Engineer: A glutamate on a helix, with hydrophobic and small polar neighbours, marks this site on a DUF4843 domain-containing protein from Butyricimonas.

The target is: MKKYLVILICLFTICSCTEEESPYYEGGHYIYFRNSYTSDSIEMSFFFYPGQDKVPVWLKLESGGDIFTKDVPVKFSVDKDLSTAAEEDYDLPTDAVFHAGHQKDSTQLFLNYTPKLDDKRFKLVVNLDASDAYTPGPKLYRKAVIIFTAIPSPPEWWDSDIEKVYLGKYSDLKYETLMSVTKVSDWSNLESPEKRALALQFKYYLQKCAEDPEIGPVLDEDGRPMTVTVIG

The starting nanobody is: QVQLQESGGGLVQPGGSLRLSCAASGSDFSINYEGWYRQDPGKGRELVALIFNVRRPRYAGSVKGRFTISRDNAKNTVYLEMSSLKPEDTAVYYCNARFEDSSDMVYHFWGQGTQVTVSS

Predicted complex (target, then binder):
């Protein structure tokens, strides 16, 4: 009897709580990063951007509460306690705005190559700062984490499928040779017929070199003939 | 048409220095990358250093900080400056290069090798 009465009173309170049904809605406008800073990071390697000393990355934003009716300046700062990057390593957005009428937006910062990146990975943590125009969203979505380096590494698209079906094991010299021969550095958005065509072009090049006594075989870093796995 | 000529090898005491050169001869080629390999008797060639057209130079871990690869485009010559030489650096050093001709044909060539001996 008392449990059912308490439930009925809570139901009437809930009905009058149309204004309370959003304890996270304080009125006005909220802005936050679209990714949690504890589980997501933006990763970038200058190794994949040869000849580029300044590379853009995108900070992804979302609004909560009321949609903005005017463009709103967005404020960022660097969390120096959580960051290992120095001021020379980045350029924060200078005129970032959240555009009117949008629920999702993004802004660009730049990462700057410095020679210390050849041996290290750096961390840049960017705070979304409070403003009179908006309230920052939940605590875990107030920071963006950027990890960047220039340490040589396989590209992400050189996965187990590429290894087994097309190119074989990754090496830096194989990748440089592939790019020189095919003029294509990024396979991440290629379809299987395109991947196969490029792998066969590379295979044919390697075979032509090995068969030409004036050129000789293309060798890997261990001095063995460079090979690929594509059949054809 | 293209030939690679290594020079600068020889006998040196531990802690000494040598400068290896790899001169490319031929016309109408552009160099995409050049590298130095070395070979111990009975073993395969191992990478020592690479220099690329647009990328930063790379070094094997065993020579990093002691060896420097550089390029003189006017002479079509790549240098390997070797300092603080150790007995373990004793090997035949080979130059390898990749060229493109005016028709975008890519070639790989090896030099004949130059002996480096580090002996106490």
């Amino acid at each position: 009897m008392k449990k059912y009465l308490v439930i009925l009173i809570c139901l009437f309170t809930i009905c009058s709580c149309t204004e309370e049904e959003s304890p996270y809605y304080e009125g006005g406008h909220y802005i936050y990063f679209r990714n949690s800073y504890t589980s997501d990071s933006i990763e970038m390697s200058f190794f994949f951007y040869p000849g580029q000393d300044k590379v853009p990355v995108w900070l992804k934003l979302e609004s909560g509460g009321d949609i903005f009716t005017k463009d709103v300046p967005v404020k960022f700062s660097v969390d120096k306690d959580l960051s290992t990057a120095a001021e020379e390593d980045y350029d924060l957005p200078t005129d970032a705005v959240f555009h009117a009428g949008h629920q999702k937006d993004s802004t660009q910062l730049f990462l700057n190559y410095t020679p210390k990146l050849d041996d290290k990975r750096f961390k840049l943590v960017v705070n979304l700062d409070a403003s009179d125009a908006y309230t920052p969203g939940p605590k875990l979505y107030r920071k963006a984490v950027i990890i960047f380096t220039a340490i040589p590494s396989p590209p992400e698209w050189w996965d187990s499928d590429i290894e087994k079906v097309y190119l074989g094991k990754y090496s830096d010299l194989k990748y440089e040779t592939l790019m020189s021969v095919t003029k294509v550095s990024d396979w991440s958005n290629l379809e299987s017929p395109e991947k196969r065509a490029l792998a066969l072009q590379f295979k044919y090049y390697l075979q032509k070199c090995a068969e030409d006594p004036e050129i000789g075989p293309v060798l890997d870093e261990d001095g063995r003939p460079m090979t690929v796995t594509v059949i054809g | 048409q293209v030939q690679l000529q290594e020079s600068g090898g020889g006998l040196v005491q531990p802690g000494g220095s040598l400068r290896l050169s790899c001169a490319a001869s031929g016309s109408d080629f552009s160099i995409n990358y050049e590298g130095w390999y070395r070979q111990d008797p009975g073993k395969g060639r191992e990478l020592v250093a690479l220099i690329f057209n647009v990328r930063r130079p790379r070094y094997a871990g065993s020579v990093k900080g002691r060896f420097t690869i550089s390029r003189d485009n006017a002479k079509n010559t790549v240098y390997l400056e070797m300092s603080s030489l150790k007995p373990e650096d004793t090997a035949v050093y080979y130059c390898n290069a990749r060229f493109e001709d005016s028709s975008d044909m890519v070639y790989h060539f090896w030099g004949q090798g130059t002996q480096v001996t580090v002996s106490s």

Analyst: Every structure and outcome here is computed from modelled interfaces, not measured. Numbering runs sequentially along each chain, with no antibody scheme, and substitutions are always in the binder.

Engineer: What about R55→V in CDR2 with H108→F in CDR3?

Analyst: The start has no reliable pose, so neither old residue has known partners. The variant ranks lower, and its placement is just as uncertain.

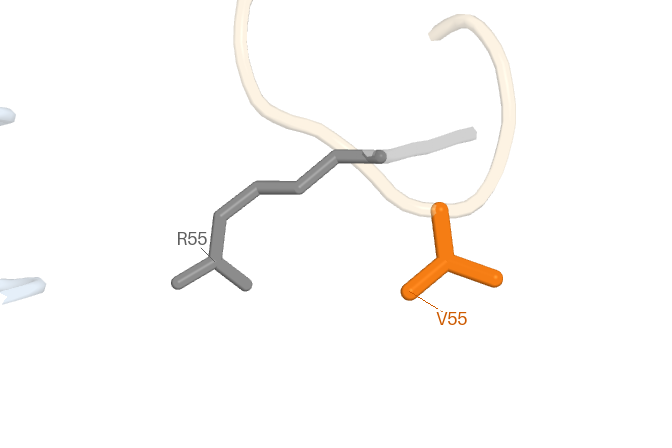
R55→V, with the old binder overlaid on the new pose and no target residue near enough to draw; close-ups show old side chains gray, new ones orange and target residues blue. Each close-up shows one of several predicted models, with close polar atoms joined by dashes; the text follows the consensus of the predictions, so the two can differ.

Engineer: And R58→Q in CDR2 with E100→N in CDR3, removing two charges?

Analyst: This scores below the start. With no trustworthy pose, contacts cannot say why.

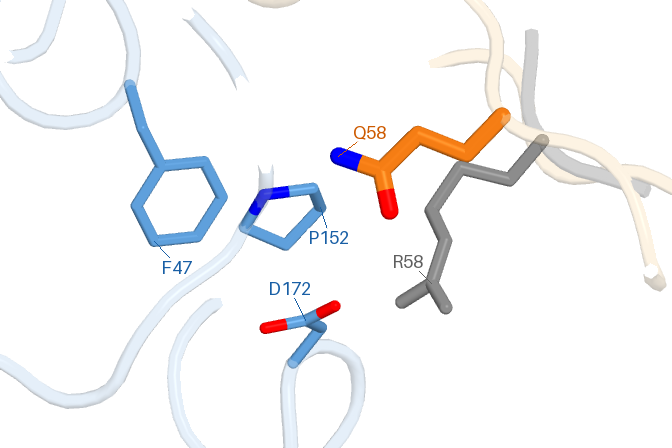
R58→Q with target F47, P152 and D172.

Engineer: Suppose we pair Y33→I in CDR1 with R55→G.

Analyst: Trimming both side chains is expected to hurt. The binder still has no settled position.

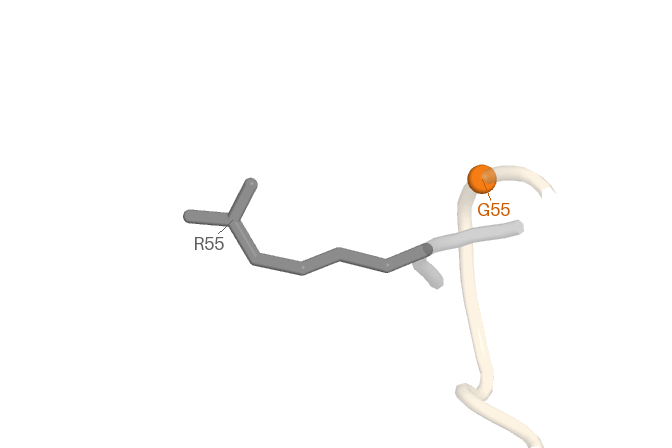
R55→G, with the old binder overlaid on the new pose and no target residue within drawing range.

Engineer: How does R58→S fare with Y107→L in CDR3?

Analyst: It ranks below the start, again without a dependable interface to interpret.

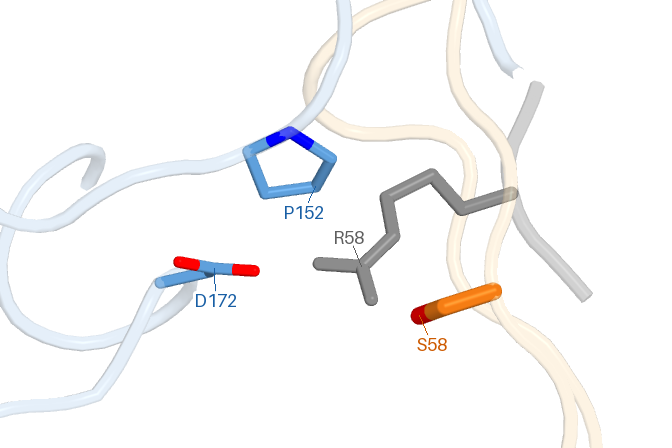
R58→S with target P152 and D172.

Engineer: What if R55→G comes with R58→K?

Analyst: That variant ranks higher and becomes the current lead. A pose emerges, with G55 making a backbone hydrogen bond to target D118 and K58 a salt bridge to target D172. Lysine keeps the positive charge that glutamine and serine lack, which may suit this acidic patch, though no variant isolates either substitution.

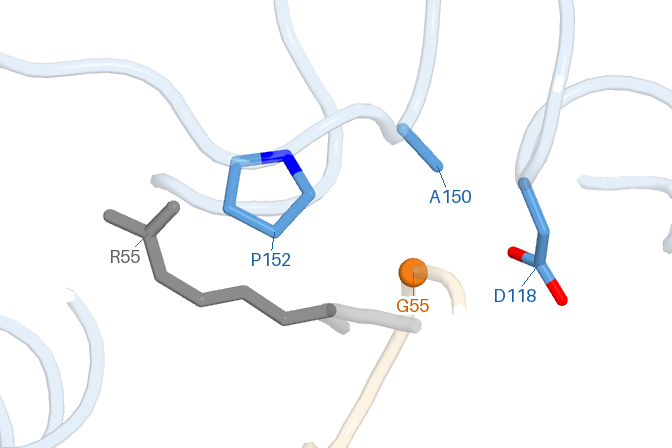
R55→G with target D118, A150 and P152, the old binder overlaid on the new pose.

Engineer: Consider N53→R in CDR2 and R98→L in CDR3. What do the old residues touch?

Analyst: N53 makes a backbone hydrogen bond with target E176, the helix glutamate. R98 forms a salt bridge with it, rests against target T177 and S180, and hydrogen-bonds to that serine. The variant is expected to be a much stronger binder, and both substitutions carry forward.

R53 takes over the bonds to E176 and S180 and also lies against target P50, while L98 keeps the T177 contact. Binder Y33, D104 and V106 gain contacts with target E176, K183 and S180 respectively. Plausibly the charge is better delivered from CDR2, leaving leucine to cover the threonine's methyl group.

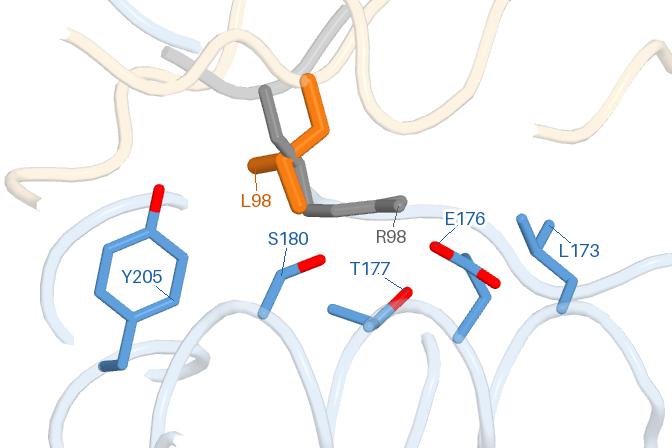
R98→L with target L173, E176, T177, S180 and Y205.

Engineer: What about V54→I in CDR2 and F109→I in CDR3?

Analyst: V54 nestles against target F47, Y113 and A150, while F109 only grazes target I215. The variant scores far below the current lead. I54 keeps only Y113, I109 has no steady partner, and binder R53 loses P50 and its E176 salt bridge. The larger side chain at 54 may displace CDR2, although 109 could contribute.

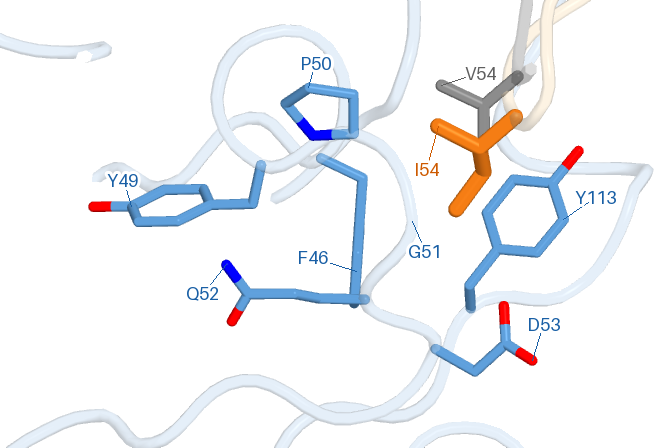
V54→I with target F46, P50, G51, D53 and Y113.

Engineer: And L50→R with R56→M, both in CDR2?

Analyst: L50 sits on target L173. R56 pairs backbones with target D118 and forms a salt bridge with target D119. The swap is expected to hurt badly. Both new residues make only glancing contact, and binder R53 loses its hold on P50, E176 and S180. Putting a charge against leucine while removing one beside aspartates probably mismatches both surfaces.

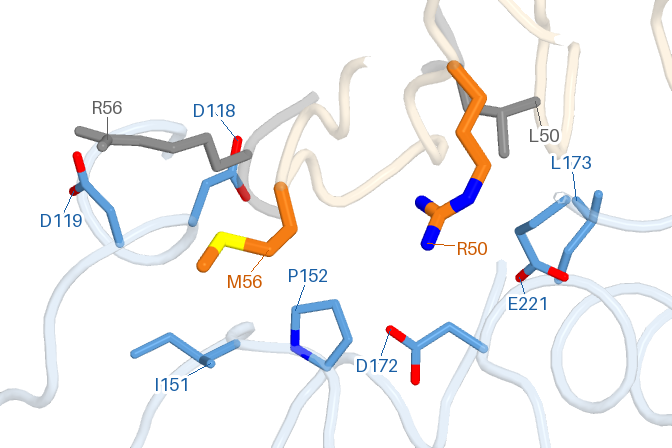
R56→M and L50→R with target D118, D119, D172 and L173.

Engineer: Take Y33→V, V54→S and H108→N together.

Analyst: Y33 covers target L173, E176 and T177, and V54 has its hydrophobic contacts. H108 touches target C209, I215 and V218 and hydrogen-bonds to Y205 and G216. The variant ranks about level, so the current lead stays.

V33 retains L173 and E176, S54 brushes target G51, and N108 keeps V218 while bonding to the G216 and P217 backbone. Binder G55 and R56 lose their D118 bonds, but K58 gains target E221 and V106 gains target Y205. Gains and losses may cancel.

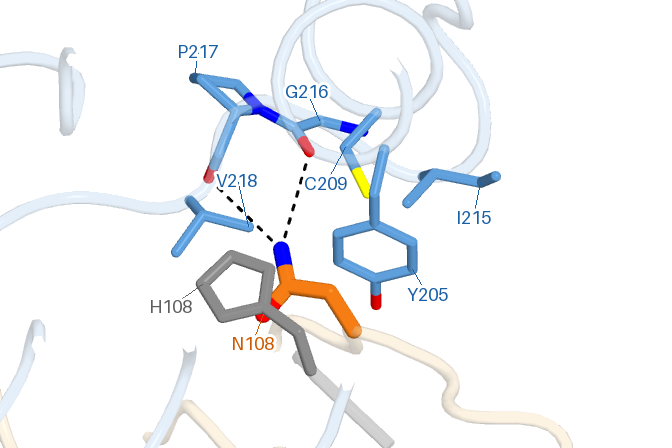
H108→N with target Y205, C209, I215, G216, P217 and V218.

Engineer: What happens when H108→N accompanies R53→G instead?

Analyst: R53 holds target P50, E176 and S180, and H108 has the contacts just described. This pair ranks lower. N108 behaves as before, but G53 merely skims target G51, and binder F52 and V54 lose target F47. Losing the arginine is the likelier cause, since glycine has no side chain to reach the helix.

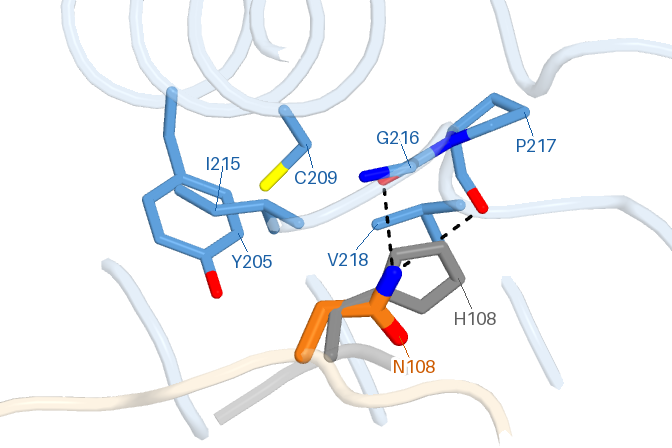
H108→N with target Y205, C209, I215, G216, P217 and V218.

Engineer: How about Y33→F and F109→Y, one hydroxyl removed and one added?

Analyst: Y33 lies on the target helix and F109 at the interface's edge. The score is essentially unchanged, and neither substitution is kept. F33 still covers target L173 and E176, and Y109 still just brushes target I215, so neither hydroxyl seems important.

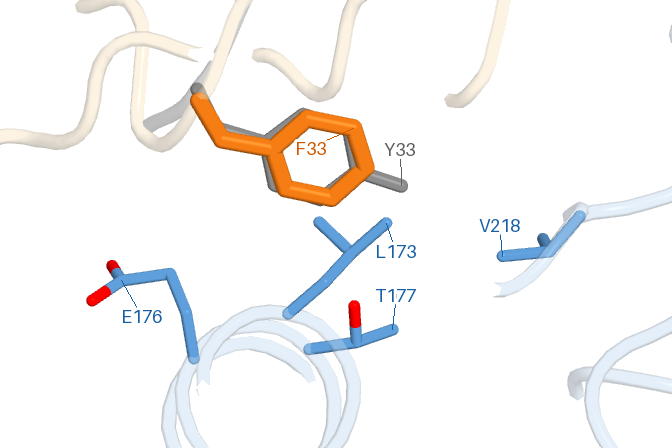
Y33→F with target L173, E176, T177 and V218.

Engineer: And G55→S with L98→V?

Analyst: G55 bonds through its backbone to target D118, and L98 leans on target T177. The prediction is a far weaker binder, with no reliable pose left. The loop may need glycine's flexibility, or valine may be too short for the helix; the two cannot be separated.

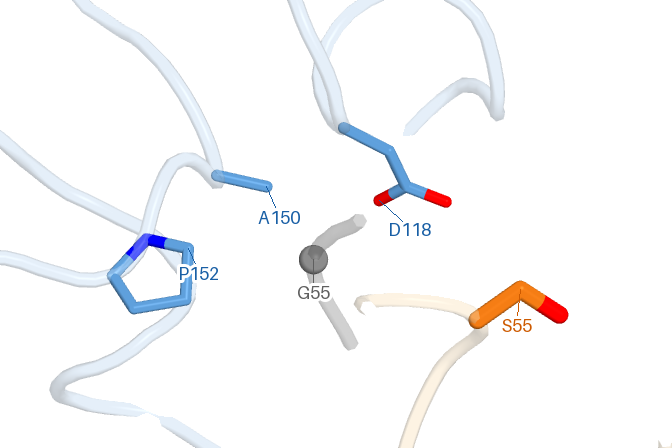
G55→S with target D118, A150 and P152, the variant overlaid on the earlier pose.

Engineer: What about Y33→V and V54→N, with D104→G in CDR3?

Analyst: Y33 and V54 have their usual partners, and D104 makes a backbone hydrogen bond to target K183. The variant scores above the current lead and replaces it.

V33 keeps L173 and E176, and G104 keeps the K183 bond, which needs no side chain. N54 lightly touches target F46, F47, G51 and D53. Binder K58 gains E221 and V106 gains Y205, while the backbone bonds to D118 disappear. Those shifts also occur in the level-ranking variant with V33 and S54, so they do not explain the gain.

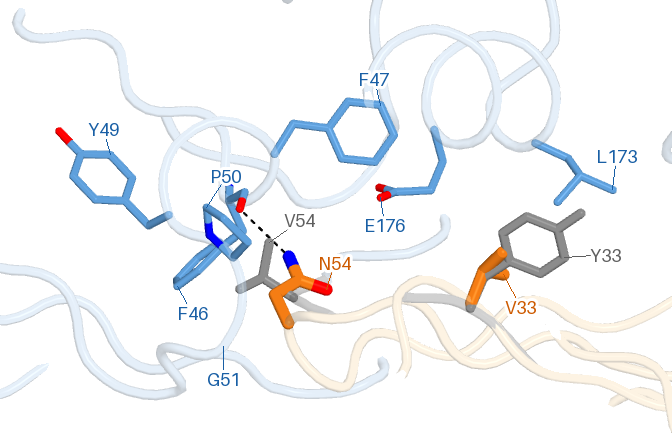
V54→N and Y33→V with target F46, F47, P50, G51, L173 and E176, the old binder overlaid on the new pose.

Engineer: Suppose N54→D, R56→Y and F109→Y go in together.

Analyst: N54 and F109 make only light contact, while R56 now rests on target D118 and P152 and forms a salt bridge with target D172. The variant ranks far lower and adopts a different pose. Y56 moves to target P50 and G51, and D54 and Y109 have no steady partners. Removing a positive charge and adding a negative one probably suits this acidic surface poorly.

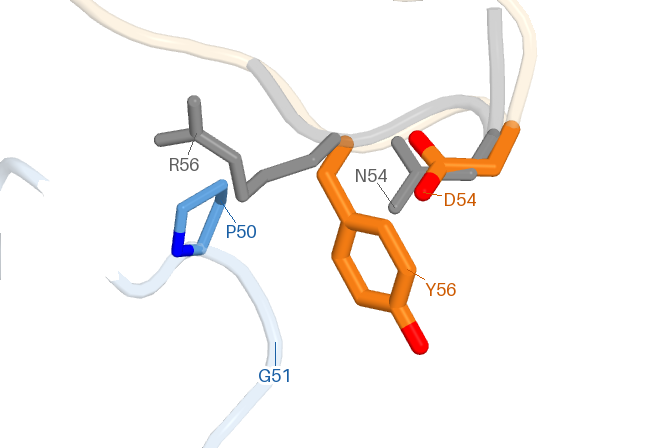
R56→Y and N54→D with target P50 and G51, the old binder overlaid on the new pose.

Engineer: Which design comes out best overall?

Analyst: The one carrying Y33→V, N53→R, V54→N, R55→G, R58→K, R98→L and D104→G. It ranks far above the start, with a confidently predicted interface.

Its sequence is: QVQLQESGGGLVQPGGSLRLSCAASGSDFSINVEGWYRQDPGKGRELVALIFRNGRPKYAGSVKGRFTISRDNAKNTVYLEMSSLKPEDTAVYYCNALFEDSSGMVYHFWGQGTQVTVSS

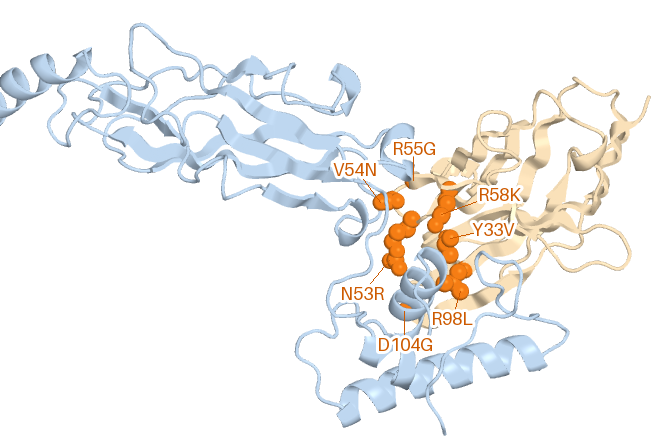
The whole final complex, target pale blue and binder pale orange, with side chains that differ from the start as orange spheres.

Engineer: So what does this target want from a binder?

Analyst: The predictions favor positive CDR2 side chains facing the target's acids: R53 at E176, R56 at D172, and K58 at D172 and E221. They favor hydrophobic cover for the target helices, from binder V33, L50 and F52 over L173, L98 over T177 and V106 over S180. Binder H108 and framework Y37 and W110 hydrogen-bond to the backbone of the target's G216 to D220 loop.

Position 33 accepts valine or an aromatic ring, 54 accepts valine or a small neutral polar residue, and glycine works at 55 and 104. Since substitutions always come in groups, the warnings are inferences: avoid losing the arginines at 53 and 56, putting a charge at 50, placing isoleucine or aspartate at 54, or combining serine at 55 with valine at 98.